Student: The target is a DUF4912 domain-containing protein from unclassified Elusimicrobiota, or one domain of it: MPELSKPLPPEDKLVLLPKNPGTFFVFWQFSAGRSEAFLTASFAPEVELRIAYSDDKSHAAAHKAAWQSGRAYLPVPERGGNCEVALYALRNGVWEKLLESNQAAAPVRAGAEADRAYASMEFHKRVQGGTV

The starting nanobody is: EVQLVESGGGLVQPGRSLTLSCAASGFDVKDNAMGWYRQAPGKQRELVAAILGENTDYADSVKGRFTISRDNAKNSIYLQMNSLRPEDTALYYCAALDTKKPVLYWGQGTQVTVSS

Predicted structure:
Amino acid sequence: MPELSKPLPPEDKLVLLPKNPGTFFVFWQFSAGRSEAFLTASFAPEVELRIAYSDDKSHAAAHKAAWQSGRAYLPVPERGGNCEVALYALRNGVWEKLLESNQAAAPVRAGAEADRAYASMEFHKRVQGGTV
Amino acid sequence: EVQLVESGGGLVQPGRSLTLSCAASGFDVKDNAMGWYRQAPGKQRELVAAILGENTDYADSVKGRFTISRDNAKNSIYLQMNSLRPEDTALYYCAALDTKKPVLYWGQGTQVTVSS
């Protein structure tokens, strides 16, 4: 039994989260209508998660996943910086972009001082701009 | 205004349990990605657990010991931490992503210390 909030149908979403310095974590979910398109084989079952650099939109990498997986680990591209992900599905020989994510950057891989500086900057922004 | 308030941290002996809570206001936890991050001194910040809809993820080091959950009525998320180890010692942050804005929101953090 899903949670008590189950009456609301799922929405199409693709979320990109920094997991650690080398890895992004990706969530996605499809609306009922879009899920039906996969269930009826209107779309092929394997989707592509395409990573782009947010500043110039250039392609960084692509990863395949089953449409049902709803999650994937993506390596942080070597160049670094802000990235975004789009999910593509194949129908009638054409790749269609179905979902777009937020932007994210991996945490700095540098030593303790850089990690503290990054955490402090994020913390101060939250306190000043949106917390408590 | 988005606010995230963590609670439940403290000093605890190895092998014991703690539950962290994060109460959100200014947005709905049911429709957005939420998670717990942690940072120990000298280490990089890492994702501990995340939730969106029915999907969850966990750091490898906490799988089987930690559970993230959501209570939509209280607009809150929780982190149940079992079988705590000294290496779990860190400042734990609640994080929220508003998918309509490309910004992660962070709480102030709650300290968890696992020590004899």

Where do they meet?

Tutor: Mostly along the target's strands. Numbering each chain sequentially, binder Leu52 in CDR2 rests on target Val15 and Phe27, CDR3 reaches target Pro18 and Asn102, and the framework contacts target Pro18, Lys19 and Pro21. All structures and binding effects here are a prediction model's presumably reasonable guesses, not measurements.

Student: Each mutant builds on the working design, the best binder so far. What about Asp31Asn with Thr56Ile?

Tutor: Asp31 and Thr56 hydrogen-bond through their backbones to target Lys13 and Arg71, respectively. Predicted binding is about the same, so neither substitution is kept. Both bonds survive a shift in pose, probably because they need no particular side chain.

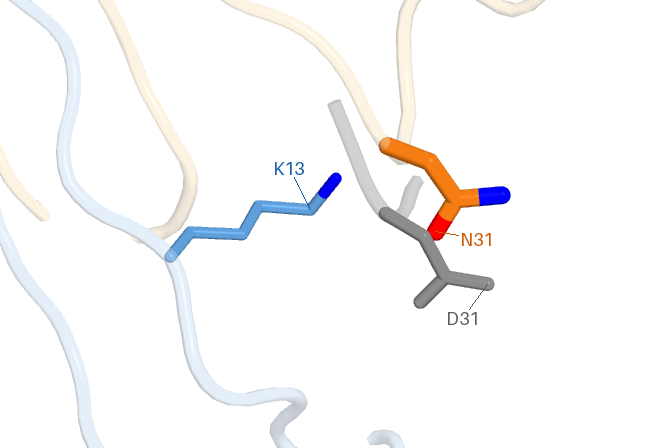
Asp31Asn beside target Lys13, with the old side chain gray, the new one orange and the target blue. The close-ups each come from a single predicted structure, whose polar contacts are dashed; the description keeps to bonds found in a majority of the models.

Student: And Glu54Thr, Thr99Ser and Leu104Glu?

Tutor: Glu54 grazes target Pro2, Thr99 grazes target Lys13 and Val15, and Leu104 lies against target Pro18. The predicted effect is negative. No reliable pose emerges, though a charge may be a poor replacement for leucine's nonpolar contact.

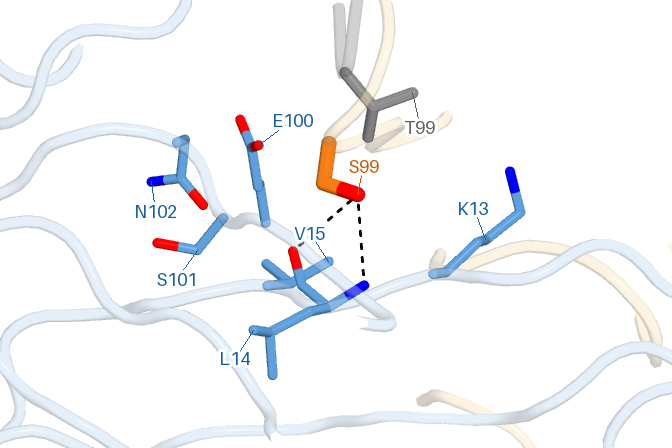
Thr99Ser near target Lys13, Val15 and Asn102.

Student: What do Leu52Glu and Tyr105Phe do?

Tutor: Leu52 covers target Val15 and Phe27, while Tyr105 has no consistent partner. This mutant comes out behind in the prediction. Its placement is uncertain, but burying a carboxylate on that hydrophobic patch would plausibly be costly.

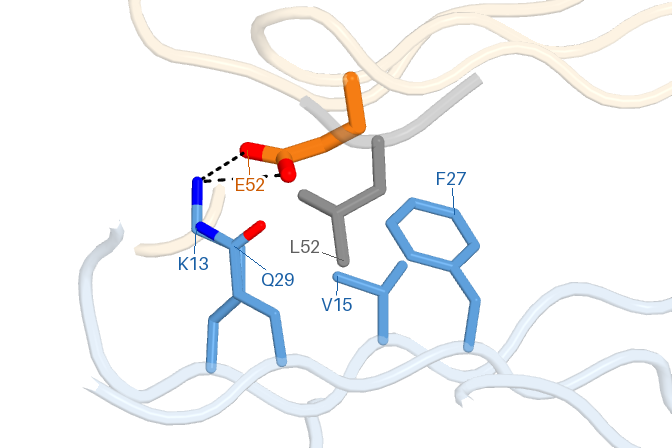
Leu52Glu beside target Val15 and Phe27.

Student: How about Ile51Leu, Thr56Ser and Tyr105Gly?

Tutor: Ile51 skims target Phe27, Thr56 bonds to target Arg71, and Tyr105 makes no steady contact. Predicted binding is weaker. There is no dependable pose, and the old contacts do not explain the loss.

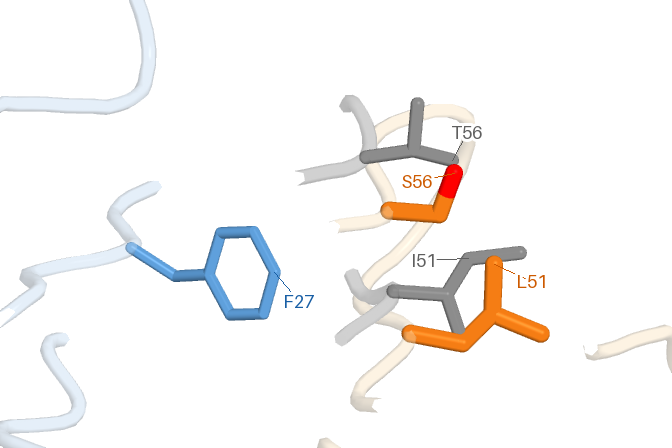
Thr56Ser and Ile51Leu near target Phe27.

Student: Suppose we take Leu52Trp and Thr56Trp?

Tutor: These replace the leucine on target Val15 and Phe27 and the threonine bonded to target Arg71. The pair falls behind in the prediction, without a clear pose. Two indole rings may crowd CDR2, though either alone could be responsible.

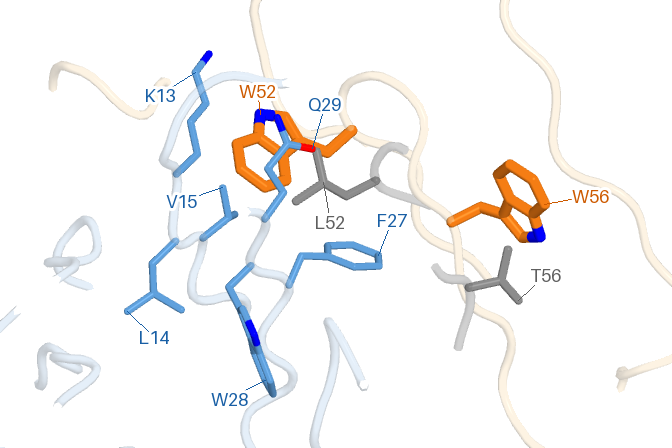
Leu52Trp and Thr56Trp with target Val15, Phe27 and Gln29.

Student: What happens with Asn32Asp, Asp57Phe and Leu104Tyr?

Tutor: Asn32 brushes target Lys13, and Leu104 meets target Pro18. Asp57 forms salt bridges with target Lys19 and Arg71, contacts target Phe25 and hydrogen-bonds to target Tyr73. The prediction is roughly level, so the working design stays. In a shifted pose, Asp32 pairs with target Lys13, Phe57 lies among target Phe25, Phe27 and Tyr73, and Tyr104 hydrogen-bonds to the target's Asn102 and Leu16 backbone. These gains may offset the lost salt bridges.

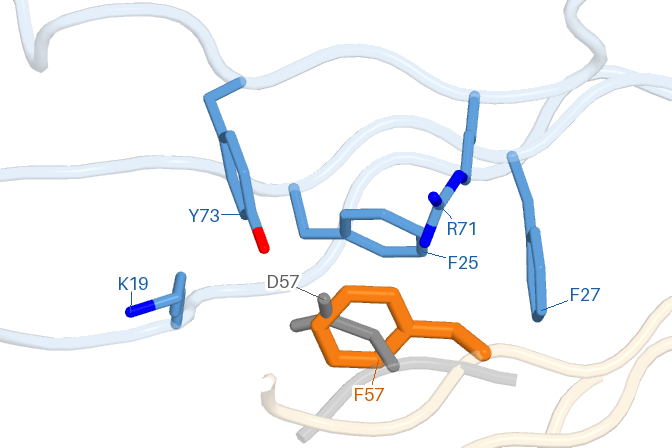
Asp57Phe among target Lys19, Phe25, Phe27, Arg71 and Tyr73.

Student: And Ala33Trp with Thr99Glu?

Tutor: Ala33 sits against target Val15, and Thr99 lightly touches target Lys13 and Val15. Predicted binding is far weaker. With no trustworthy pose, I can only suggest that tryptophan overfills a space suited to a methyl group; the glutamate may also contribute.

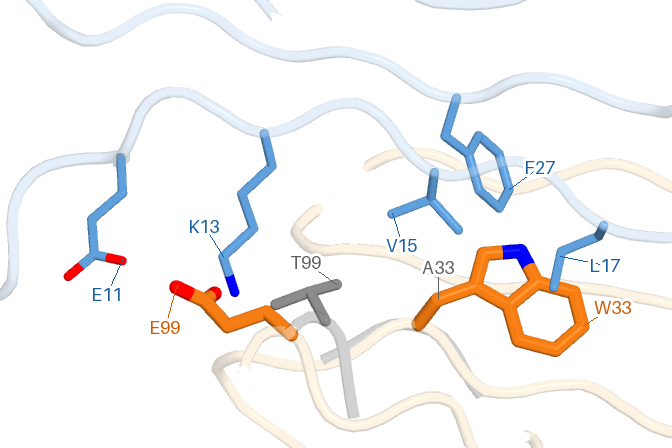
Ala33Trp and Thr99Glu laid onto the working design's pose, near target Lys13, Val15 and Phe27.

Student: What of Asn55Ser, Asp57His and Leu104Gln?

Tutor: Asn55 touches target Phe27 and bonds to the backbone of target Gly70, Asp57 pairs with target Lys19 and Arg71, and Leu104 covers target Pro18. Together the substitutions have a negative predicted effect. The pose is unresolved, but they may give up charge pairing and packing without compensation.

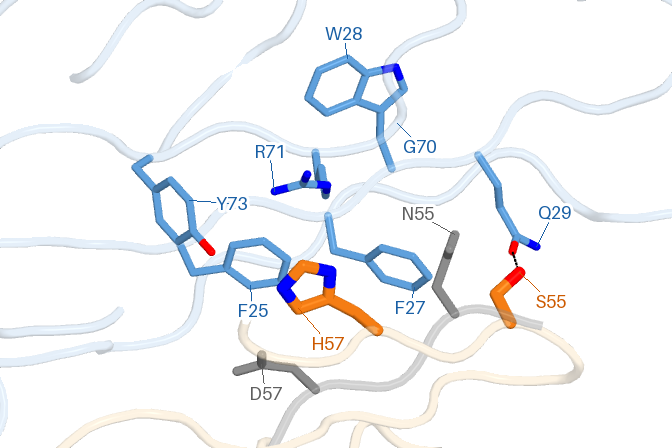
Asp57His and Asn55Ser near target Phe27, Gly70, Arg71 and Tyr73.

Student: How do Thr56Glu and Tyr58Phe fare?

Tutor: Thr56 has its backbone bond to target Arg71, and Tyr58 just reaches target Lys19. Predicted binding hardly changes, and neither is retained. As the pose shifts, Glu56 keeps the bond and Phe58 adds one to target Lys19. Both use the binder's backbone, perhaps explaining why these side chains matter little.

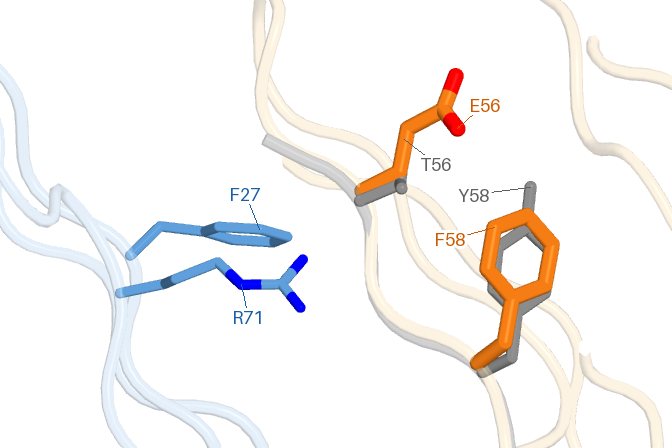
Thr56Glu and Tyr58Phe with target Phe27 and Arg71.

Student: What about Ala50Tyr, Gly53Asn and Thr56Trp?

Tutor: Ala50 rests on target Phe27, Gly53 skims target Gln29, and Thr56 bonds to target Arg71. The prediction puts this mutant behind, with no settled pose. All three substitutions add bulk, so crowding is a reasonable guess.

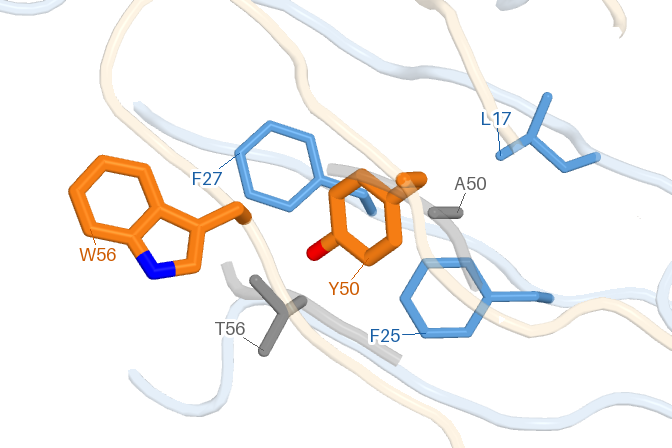
Ala50Tyr and Thr56Trp near target Leu17, Phe25 and Phe27.

Student: And Asp57Gly, Tyr58Trp and Leu97Val?

Tutor: Asp57 bridges to target Lys19 and Arg71, Tyr58 grazes that lysine, and Leu97 contacts target Val15 and Asn102. The predicted effect is about neutral, leaving the working design unchanged. The pose shifts and the salt bridges go, but Trp58's backbone bonds to target Tyr73, Val97 also reaches target Leu17, and binder Leu47 and Ala50 meet target Phe25. Those contacts may compensate.

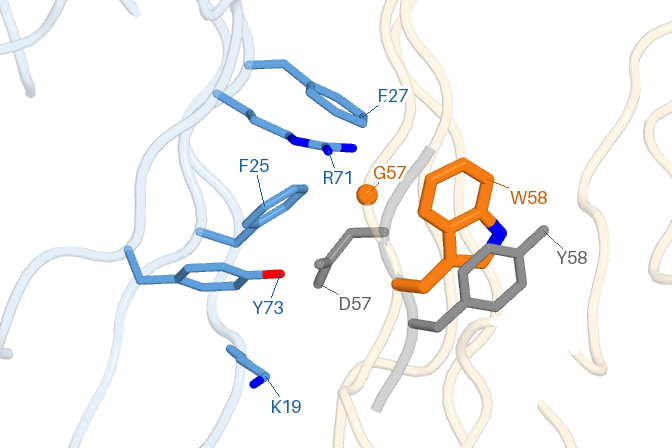
Asp57Gly and Tyr58Trp beside target Lys19, Phe25, Arg71 and Tyr73.

Student: What follows from Lys30Phe, Leu52Asp and Pro102Leu?

Tutor: Lys30 leans on target Leu8, Leu52 covers target Val15 and Phe27, and binder Pro102 brushes target Asn102 and Gln103. The predicted effect is strongly negative, and no pose is reliable. An acid on the hydrophobic patch is again suspect, although it is not tested alone.

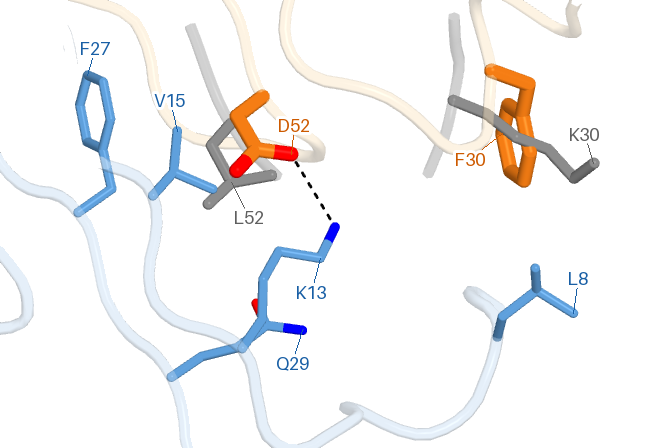
Leu52Asp and Lys30Phe with target Leu8, Val15 and Phe27.

Student: How about Asp31Tyr, Thr56Ala and Tyr105Trp?

Tutor: Asp31 and Thr56 make backbone bonds to target Lys13 and Arg71, and Tyr105 lacks a steady partner. This one comes out about even in the prediction and is set aside. In the shifted pose, Tyr31 keeps its bond, Ala56 loses its own, and binder Asp57 no longer pairs with target Lys19. New packing, including Trp105 on target Glu122, may balance that.

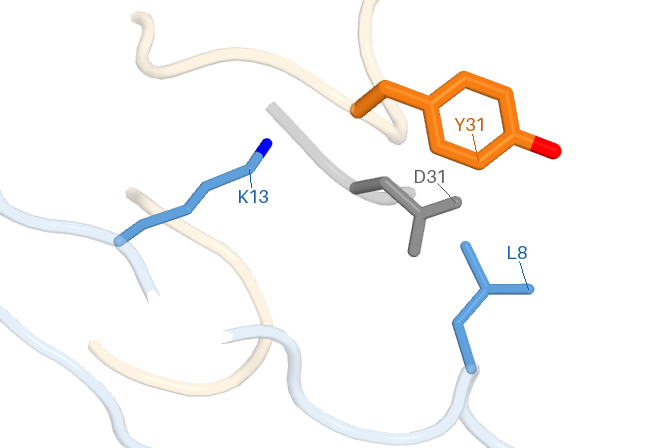
Asp31Tyr near target Leu8 and Lys13.

Student: And Leu52Tyr, Gly53Glu and Tyr105Phe?

Tutor: Leu52 lies on target Val15 and Phe27, Gly53 grazes target Gln29, and Tyr105 holds no regular contact. Binding is predicted to be weaker. The pose is uncertain; the tyrosine hydroxyl may suit the patch poorly, or the loop may need glycine's flexibility.

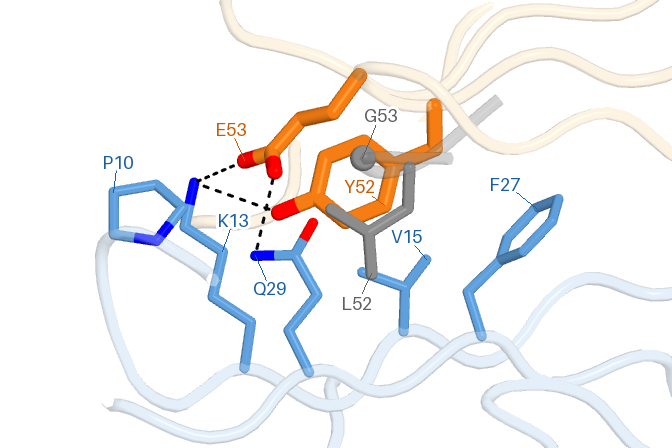
Leu52Tyr and Gly53Glu near target Val15, Phe27 and Gln29.

Student: What do Ile51Phe, Thr56Glu and Pro102Ser do?

Tutor: Ile51 skims target Phe27, Thr56 bonds to target Arg71, and Pro102 just reaches target Asn102 and Gln103. Predicted binding is stronger, and this becomes the working design. Contacts at binder positions 51 and 56 are unchanged, while Ser102 packs against target Asn102 and hydrogen-bonds to the backbone of target Gln103. Proline cannot donate a hydrogen bond, so serine is the likeliest contributor, though it is not isolated.

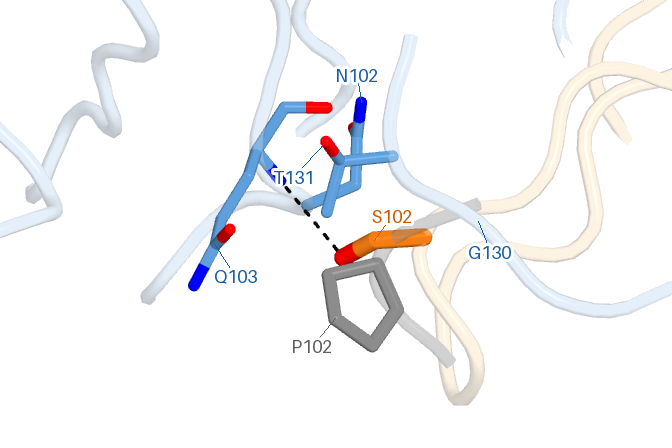
Pro102Ser beside target Asn102 and Gln103.

Student: From there, what about Phe51Ile and Leu52Phe?

Tutor: Phe51 grazes target Phe27, and Leu52 now touches target Lys13, Val15, Phe27, Trp28 and Gln29. The mutant comes out ahead in the prediction, so both carry forward. Phe52 keeps those partners except Trp28, and the pose shifts, bringing binder Thr99 against target Asn102 while some other packing is lost. A phenyl ring may fit this patch without tyrosine's hydroxyl or tryptophan's bulk, but restoring Ile51 could matter too.

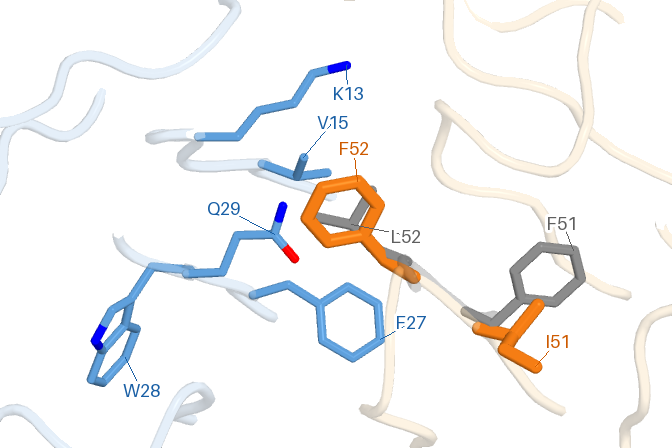
Leu52Phe and Phe51Ile with target Lys13, Val15, Phe27 and Gln29.

Student: And Glu56Thr with Thr99Gln?

Tutor: Glu56 bonds through its backbone to target Arg71, and Thr99 rests against target Lys13 and Asn102. The predicted effect is positive, and both join the working design. Thr56 keeps the backbone bond, while Gln99 hydrogen-bonds to the target's Asn102 and Leu14 backbone. The pose shifts, costing binder Asp31 its bond to target Lys13 and binder Asp57 its salt bridge to target Lys19. Glutamine's longer reach plausibly outweighs this, though the threonine may share the credit.

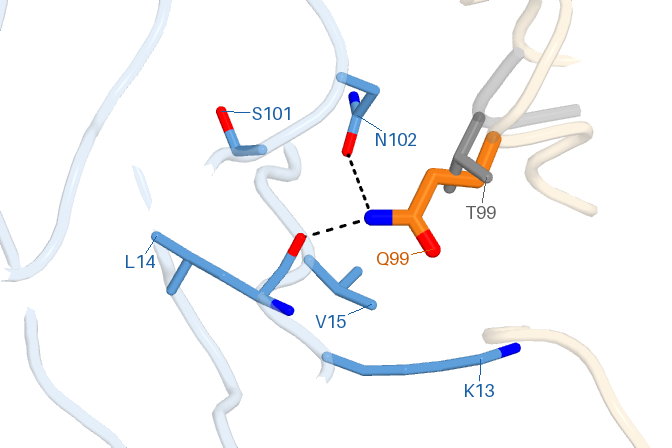
Thr99Gln near target Leu14 and Asn102.

Student: Which design is best overall?

Tutor: That one, with predicted binding far stronger than at the start and a moderately confident interface. Its net substitutions are Leu52Phe, Thr99Gln and Pro102Ser: EVQLVESGGGLVQPGRSLTLSCAASGFDVKDNAMGWYRQAPGKQRELVAAIFGENTDYADSVKGRFTISRDNAKNSIYLQMNSLRPEDTALYYCAALDQKKSVLYWGQGTQVTVSS

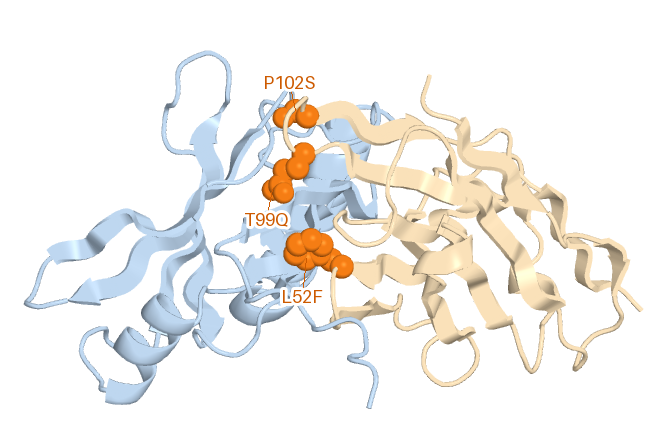
The final complex, with the target pale blue, the binder pale orange and side chains that differ from the start as orange spheres.

Student: So what does this target want from a binder?

Tutor: The predictions favor a nonpolar patch flanked by hydrogen bonds. Binder Phe52 covers target Val15 and Phe27, while binder Leu97 and Leu104 meet target Leu17 and Pro18. Neutral polar side chains in CDR3, Gln99 and Ser102, bond to the target's backbone, as does framework Tyr37. Binder Leu47 and Thr56 contribute backbone bonds, and Asp57 pairs with target Arg71, although other contacts seem able to replace its own.

Because the substitutions come in groups, the warnings are tentative. The predictions favor keeping binder positions 33, 50 and 53 small, and avoiding acids, tyrosine or tryptophan at 52, tryptophan at 56, and glutamate or glutamine at 104.